Reading a minibinder's interface with an antiterminator Q family protein

The binder covers a mostly helical surface of an antiterminator Q family protein from Catenovulum, where nonpolar and charged side chains lie beside the loop that begins the target's chain. All structures and binding outcomes here are computed, and none is measured.

Target: MSFVYTERLLDAWGSWSKTKNNLGYSSVMGAIADMAQPATRKIKRTFYITDDLGLAVDRAVTVLEQRNEQLAQTIKLYYLAGLSFESLSKQINVGREKASKMLKEAVSWLDAFLLCLGIAK

Starting binder: DDEDEEAETNENRDEAIAYLRAMIDIAEAMGGDSSPIIRRLRDAIDRVRRAEDDDEIYRIAESAAEDMKEFMEELKRRRAAQ

Here is the predicted structure of the unmutated complex.
Amino acid sequence: MSFVYTERLLDAWGSWSKTKNNLGYSSVMGAIADMAQPATRKIKRTFYITDDLGLAVDRAVTVLEQRNEQLAQTIKLYYLAGLSFESLSKQINVGREKASKMLKEAVSWLDAFLLCLGIAK
Amino acid sequence: DDEDEEAETNENRDEAIAYLRAMIDIAEAMGGDSSPIIRRLRDAIDRVRRAEDDDEIYRIAESAAEDMKEFMEELKRRRAAQ
């Protein structure tokens, strides 16, 4: 299954969060503050999202955090902090293959949540 | 060629199962009377395990997603009526 829309939405959510400088964004930036030379990834041009949509993604990530804190942290590091995949795997202290599976699992979970709310198709 | 198709179908099966497990987790997180939808989602997982092609896997997952949407809508209606 392809999650291209949800992945693009998560990138847009990251840009939205940064523009708002909300608690979620500032918290994850604080969590990586002492990381030596974090590499960030190039984020393709994101689309505009409304505050309602941004808050819906916030809600989804909060519920994910209640169910699986590690998957939620993976999403935050990759999409809010914008870490490169290599920096992500180092920060969560797992190998690249496991980091890839965790990110895919987290995106799949968020896609299912957004689908249940009528946002993802 | 046949091995590539089987590998893709097995990958699609695993992804569908993971997606259905995510829905079970969401149903548990949302609360309410989630036992019937969770049983349906578990049955869908069992059917996906037995499915032999992508079309069957997709149909099962799509049907389960519709059931899950109905559960969420009913939960919303019940909470609005309280």
């Amino acid at each position: 299954m392809s999650f291209v829309y949800t992945e693009r939405l998560l990138d847009a959510w990251g840009s939205w969060s940064k523009t708002k400088n909300n608690l979620g964004y500032s918290s994850v930036m604080g969590a990586i503050a002492d990381m030596a030379q974090p590499a960030t990834r190039k984020i393709k041009r994101t689309f505009y999202i409304t505050d309602d949509l941004g808050l819906a993604v916030d809600r989804a990530v909060t519920v994910l955090e209640q169910r699986n804190e590690q998957l939620a942290q993976t999403i935050k590091l990759y999409y809010l902090a914008g870490l490169s995949f290599e920096s992500l795997s180092k920060q969560i202290n797992v190998g690249r293959e496991k980091a890839s599976k965790m990110l895919k699992e987290a995106v799949s979970w968020l896609d299912a949540f957004l689908l249940c709310l009528g946002i993802a198709k | 060629d046949d091995e590539d198709e089987e590998a893709e179908t097995n990958e699609n099966r695993d992804e569908a199962i993971a997606y259905l497990r995510a829905m079970i987790d969401i149903a548990e997180a949302m609360g309410g009377d989630s036992s019937p939808i969770i049983r349906r989602l578990r049955d869908a997982i069992d059917r996906v395990r037995r499915a032999e092609d992508d079309d069957e896997i997709y149909r099962i997952a799509e049907s389960a997603a519709e059931d899950m949407k109905e559960f969420m809508e009913e939960l919303k209606r019940r909470r609005a009526a309280q």

The 82-residue minibinder lays its first helix across the target, from Met1, Phe3 and Lys104 at one end, past Ala112, to Arg67 at the other. Its third helix meets target Leu115 and Cys116. Each mutant is compared with the parent, the best design so far. Changes are always to the binder, in the first helix unless stated otherwise, and target residues are identified as such.

Is A18S + M23F predicted to bind at least as well as the parent?

Result: Yes, it surpasses it and becomes the parent. Met23 only grazes target Ala112 and Leu115, whereas Phe23 rests against both and adds Cys116. Neither Ala18 nor Ser18 holds a steady contact in this comparison. A broad ring filling a nonpolar patch is the likely explanation, though the changes are not tested separately.

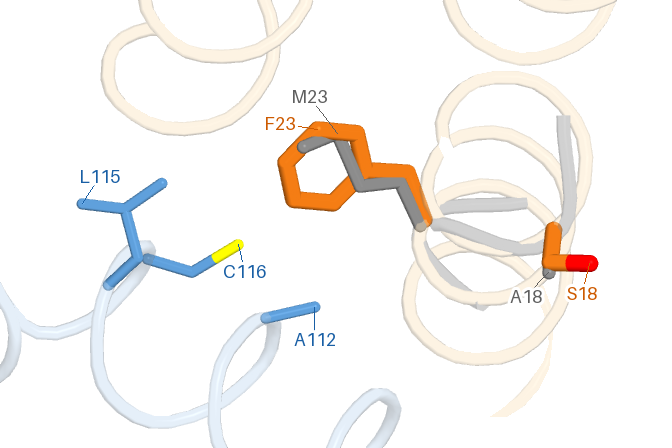
M23F and A18S with target Ala112, Leu115 and Cys116, with old side chains gray, new ones orange and target residues blue. Throughout, dashed lines are the polar contacts of just the one model drawn; a bond that most other predictions lack is treated as absent in the text.

What is the verdict on E15M + A22G?

Result: Favourable. Predicted binding improves, and both changes are kept. Glu15 gives up a salt bridge to target Lys104 and a hydrogen bond to the target Met1 backbone, while Met15 nestles against both residues and target Phe3. Binder Glu11 and Asn12 take over the polar bonds, so the design seems to gain nonpolar contact cheaply. Gly22 only brushes target Trp109, which Ala22 lay against, and its contribution is unclear.

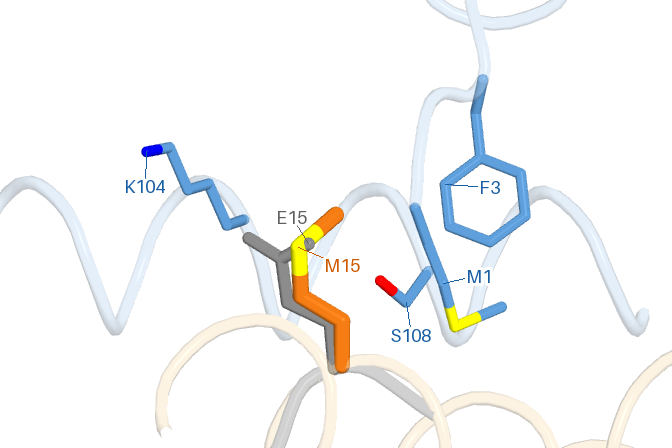
E15M with target Met1, Phe3, Lys104 and Ser108, the old binder overlaid on the new pose.

How does F23L + E28V affect affinity?

Result: Predicted affinity falls sharply, and the parent stays. Leu23 keeps target Ala112 but loses Leu115 and Cys116, suggesting that it cannot span the patch. Val28 loses the faint contact Glu28 had with target Arg67.

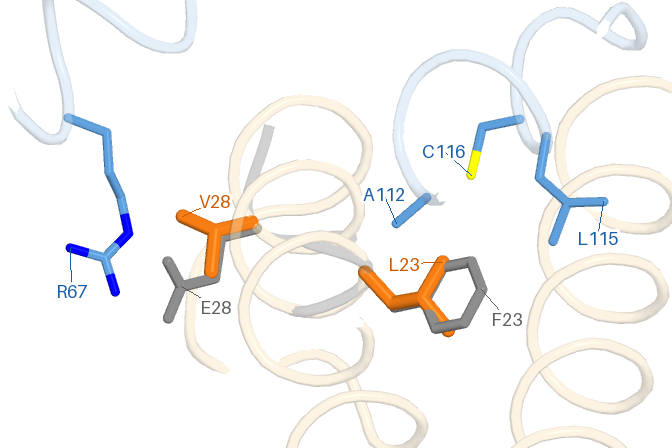
F23L and E28V with target Arg67, Ala112, Leu115 and Cys116.

Is Y19H + K69D better than the parent, worse or the same?

Result: Worse, by prediction, so it is dropped. His19 gains hydrogen bonds to target Ser108, Asp111 and Ala112 but no longer reaches Met1 as Tyr19 does. In the third helix, the short Asp69 loses Lys69's contact with target Leu115. The new bonds apparently do not repay the lost packing.

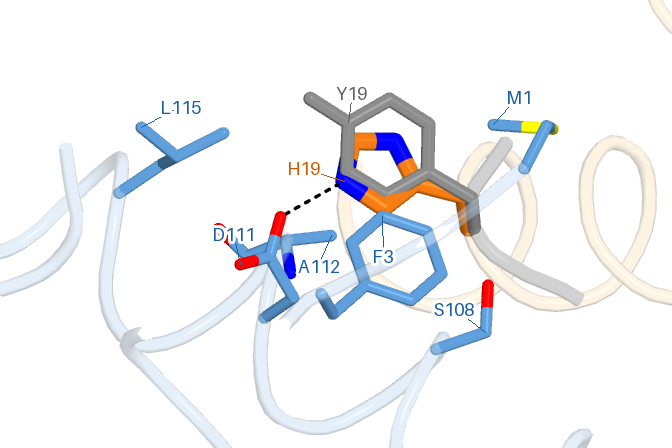
Y19H with target Met1, Phe3, Ser108, Asp111, Ala112 and Leu115.

Does D14R + A16I give the target a stronger partner?

Result: No, a weaker one in the model, and it is set aside. Asp14 sits near the like-charged target Glu105, but Arg14 merely trades this for another like charge, target Lys101. Ile16 hardly meets target Met1, which Ala16 contacts closely, and binder Asn12 and Met15 also lose that residue. The branched side chain may crowd this corner.

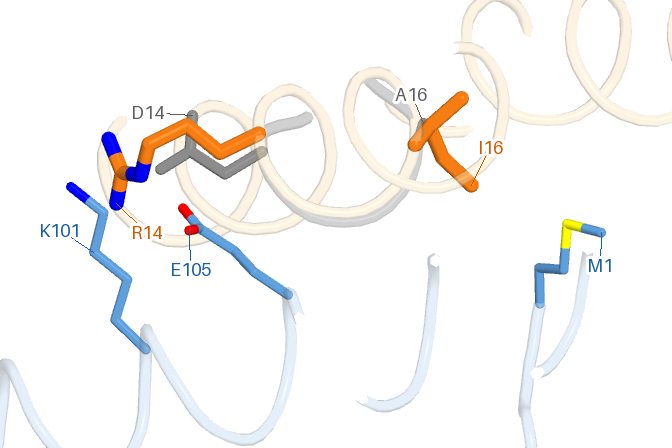
D14R and A16I with target Met1, Lys101 and Glu105.

Does M15L + I57M at least match the parent?

Result: No, it is predicted to fall short and is discarded. Leu15 keeps target Lys104 and picks up Glu105 and Ser108, but leaves Met1 and Phe3. Methionine's slender, flexible chain may reach that loop more easily. In the third helix, Met57 loses Ile57's marginal contact with target Met1.

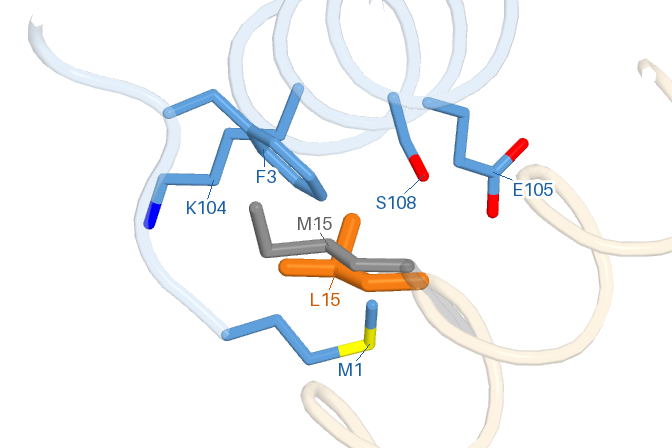
M15L with target Met1, Phe3, Lys104, Glu105 and Ser108.

What is the verdict on S18I + E28K?

Result: Unfavourable, with weaker predicted binding, so the parent stands. In the parent, Ser18 hydrogen-bonds to the backbone of target Glu105. Ile18 still touches that residue but has no hydroxyl for the bond. Lys28, like Glu28, only skims target Arg67, though it now brings a like charge. Either change could be responsible.

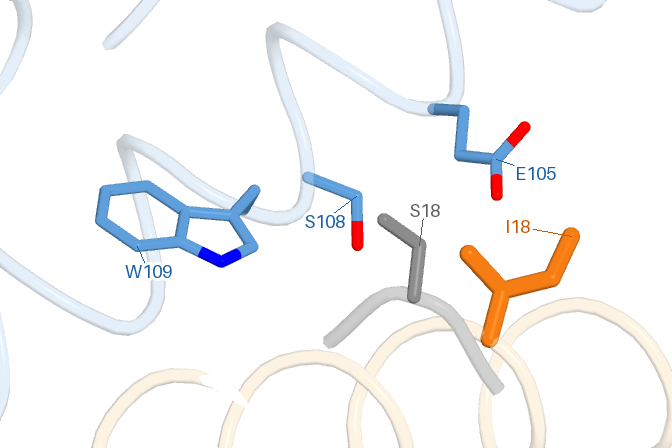
S18I with target Glu105, Ser108 and Trp109.

What does A16E + Y58H do to affinity?

Result: Computed affinity drops steeply, and neither change is kept. Tyr58, in the third helix, lies against target Met1 and hydrogen-bonds to its backbone, while the shorter His58 does neither. Glu16 retains little of Ala16's contact there, and binder Asn12 loses its bond as well. Together these losses probably release the start of the target's chain.

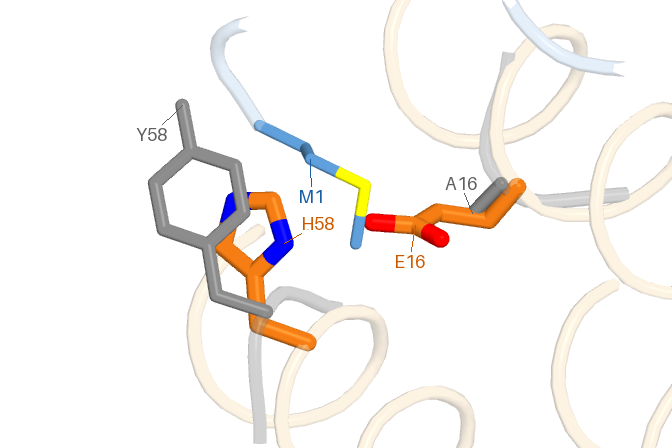
A16E and Y58H with target Met1.

Is F23K + I26V better, worse or the same?

Result: Far worse in the prediction, and it is dropped. The model cannot place this mutant reliably, so its contacts are unknown. In the parent, Phe23 covers its nonpolar patch and Ile26 meets target Phe113 and Cys116. Burying lysine's charge would plausibly cost more than trimming one carbon from isoleucine.

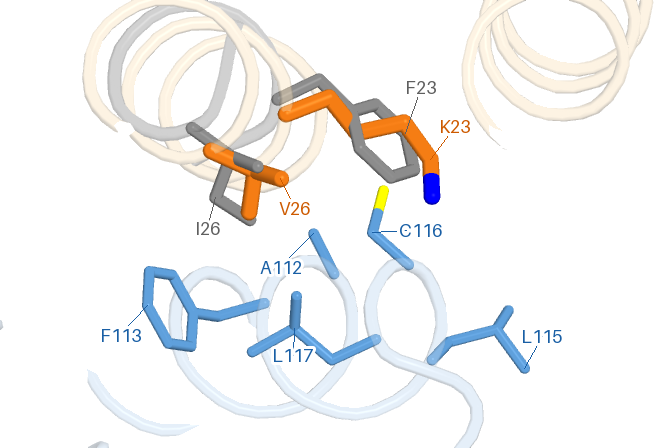
F23K and I26V with target Ala112, Phe113, Leu115, Cys116 and Leu117.

Would M15Y + F23M make a stronger partner?

Result: No, a much weaker one is predicted, so the parent remains. Tyr15 holds only target Lys104, losing Met1 and Phe3, and binder Glu11 loses its salt bridge. Met23 holds only target Ala112. Both nonpolar patches thus lose cover, perhaps because one side chain is too bulky and the other too narrow.

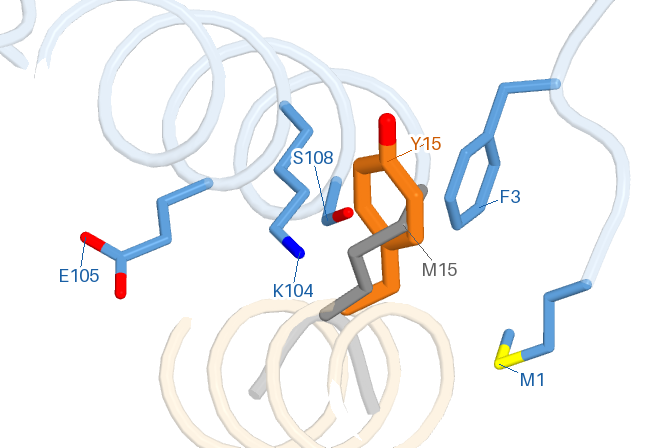
M15Y with target Met1, Phe3, Lys104, Glu105 and Ser108.

Can E11Y + Y19N equal or beat the parent?

Result: No, it falls far short in the model and is discarded. No dependable pose emerges. Tyr11 lacks the charge that pairs Glu11 with target Lys104, and Asn19 is probably too small to cover the stretch from target Met1 to Ala112 as Tyr19 does. Their shares of the loss cannot be separated.

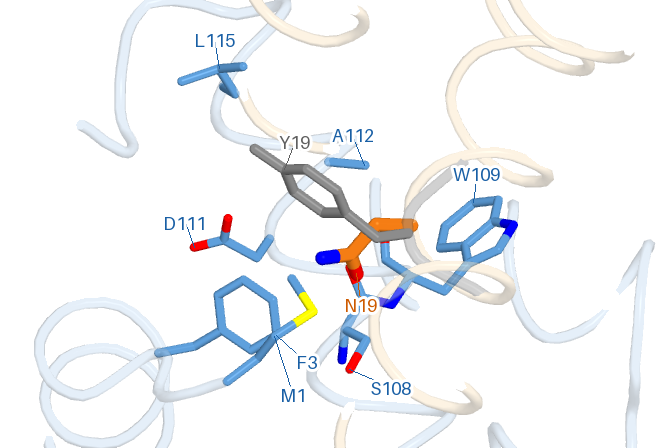
Y19N, overlaid on the earlier design's pose, with target Met1, Phe3, Ser108, Trp109, Asp111, Ala112 and Leu115.

What is the verdict on D4E + I26V?

Result: Favourable. Modelled binding improves, and this becomes the parent. Position 4 has no steady target contact with either acid. Val26 keeps Ile26's contacts with target Phe113 and Cys116, and binder Asp25 now settles against target Trp109. The smaller side chain may allow a closer fit, but the contacts explain little. Since valine is accommodated here, lysine looks like the cause of the loss in F23K + I26V.

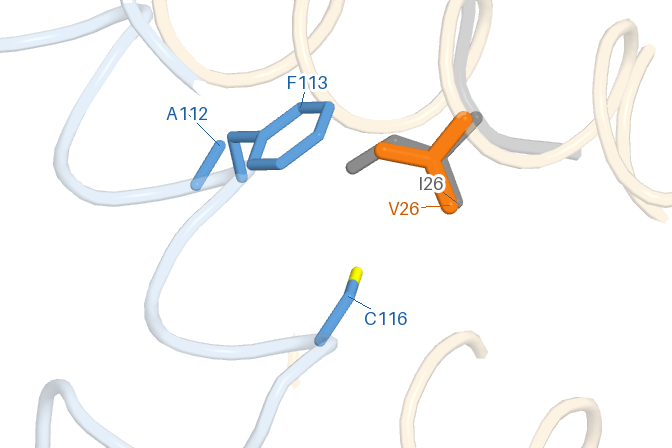
I26V with target Ala112, Phe113 and Cys116.

How does S18T + Y19H affect affinity?

Result: Predicted affinity decreases greatly, and the mutant is set aside. Thr18 touches target Glu105, Ser108 and Trp109 but lacks Ser18's backbone hydrogen bond, possibly because its extra methyl shifts the hydroxyl. His19 again adds hydrogen bonds and loses target Met1. Additional contacts need not mean a better fit.

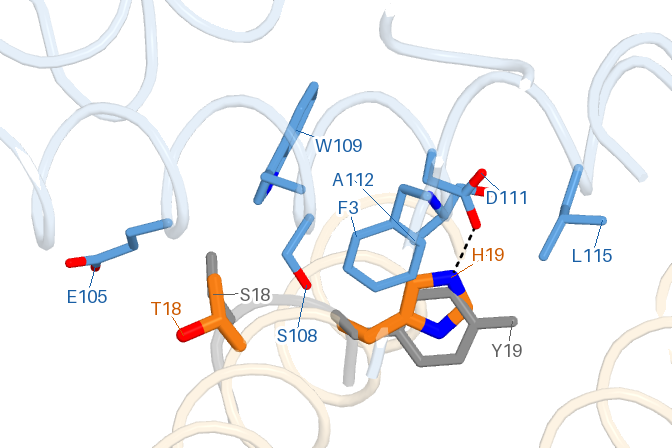
Y19H and S18T with target Phe3, Glu105, Ser108, Trp109, Asp111, Ala112 and Leu115.

Is V26I + K69E better, worse or the same?

Result: Worse, as computed, so the parent stays. Ile26 touches the same target residues as Val26, but binder Asp25 loses its packing against target Trp109. In the third helix, Glu69 scarcely reaches target Leu115. Both acids tried at 69 weaken that contact, suggesting that lysine's long hydrocarbon stem is useful.

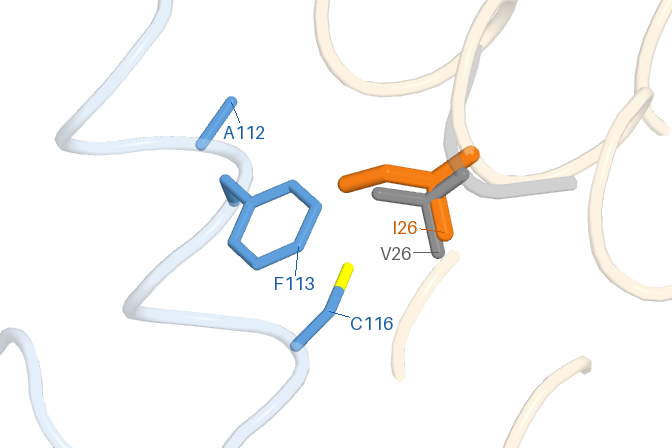
V26I with target Ala112, Phe113 and Cys116.

Does F23S + A61I offer a stronger partner?

Result: No, a far weaker one by prediction, and it is dropped. Small, polar Ser23 only grazes target Ala112 and Cys116 and loses Leu115, probably leaving a gap where the ring was. In the third helix, Ile61 loses Ala61's faint contact with target Met1.

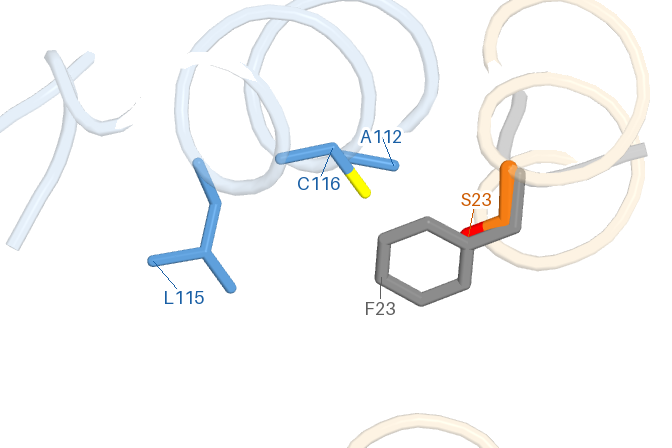
F23S with target Ala112, Leu115 and Cys116.

Does E11D + D14V bind at least as well as the parent?

Result: Yes, it is predicted to roughly match it, but does not replace it. Asp11 preserves the salt bridge to target Lys104 while losing Glu11's packing there. Val14 replaces the like-charge pairing with target Glu105 by simple contact. The effects may be small or may cancel.

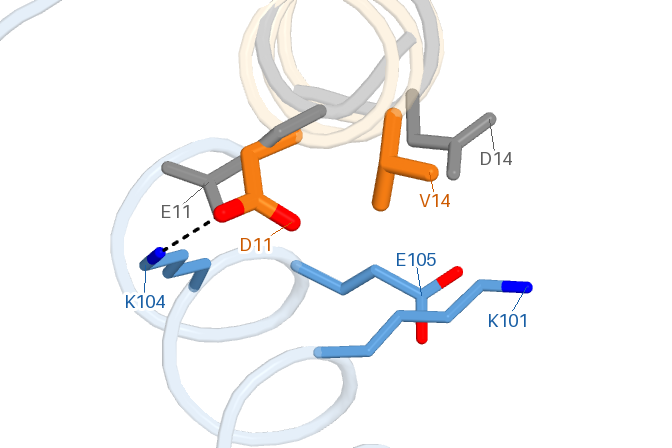
E11D and D14V with target Lys101, Lys104 and Glu105.

The best design overall carries D4E + E15M + A18S + A22G + M23F + I26V. It is predicted to bind far better than the start, with a confidently modelled interface.

Final binder: DDEEEEAETNENRDMAISYLRGFIDVAEAMGGDSSPIIRRLRDAIDRVRRAEDDDEIYRIAESAAEDMKEFMEELKRRRAAQ

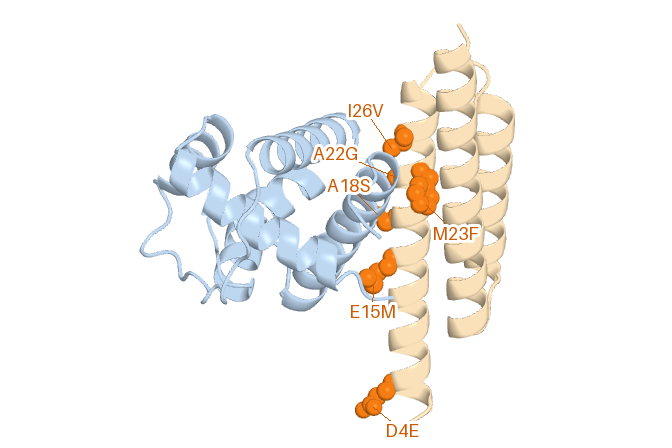
The whole final complex, with the target pale blue, the binder pale orange and side chains that differ from the start as orange spheres.

Since every mutant pairs two changes, preferences at single positions remain inferences. The predictions favour three packing anchors on the binder's first helix: flexible Met15 against target Met1, Phe3 and Lys104; aromatic Tyr19 spanning target Met1 to Ala112; and Phe23 over target Ala112, Leu115 and Cys116. Beside them, a compact nonpolar Val26 suits target Phe113 and Cys116.

Around this core, the favoured designs have an acid at 11 for target Lys104, Ser18 for the target Glu105 backbone, and Asp25 and Glu28 for target Arg67. Binder Asn12, a small Ala16 and Tyr58 help hold target Met1, while Met68 and Lys69 meet target Cys116 and Leu115. The predictions argue against smaller or charged replacements for Phe23, shorter polar residues at 19, branched or aromatic ones at 15, added bulk at 16 or 18, and acids at 69.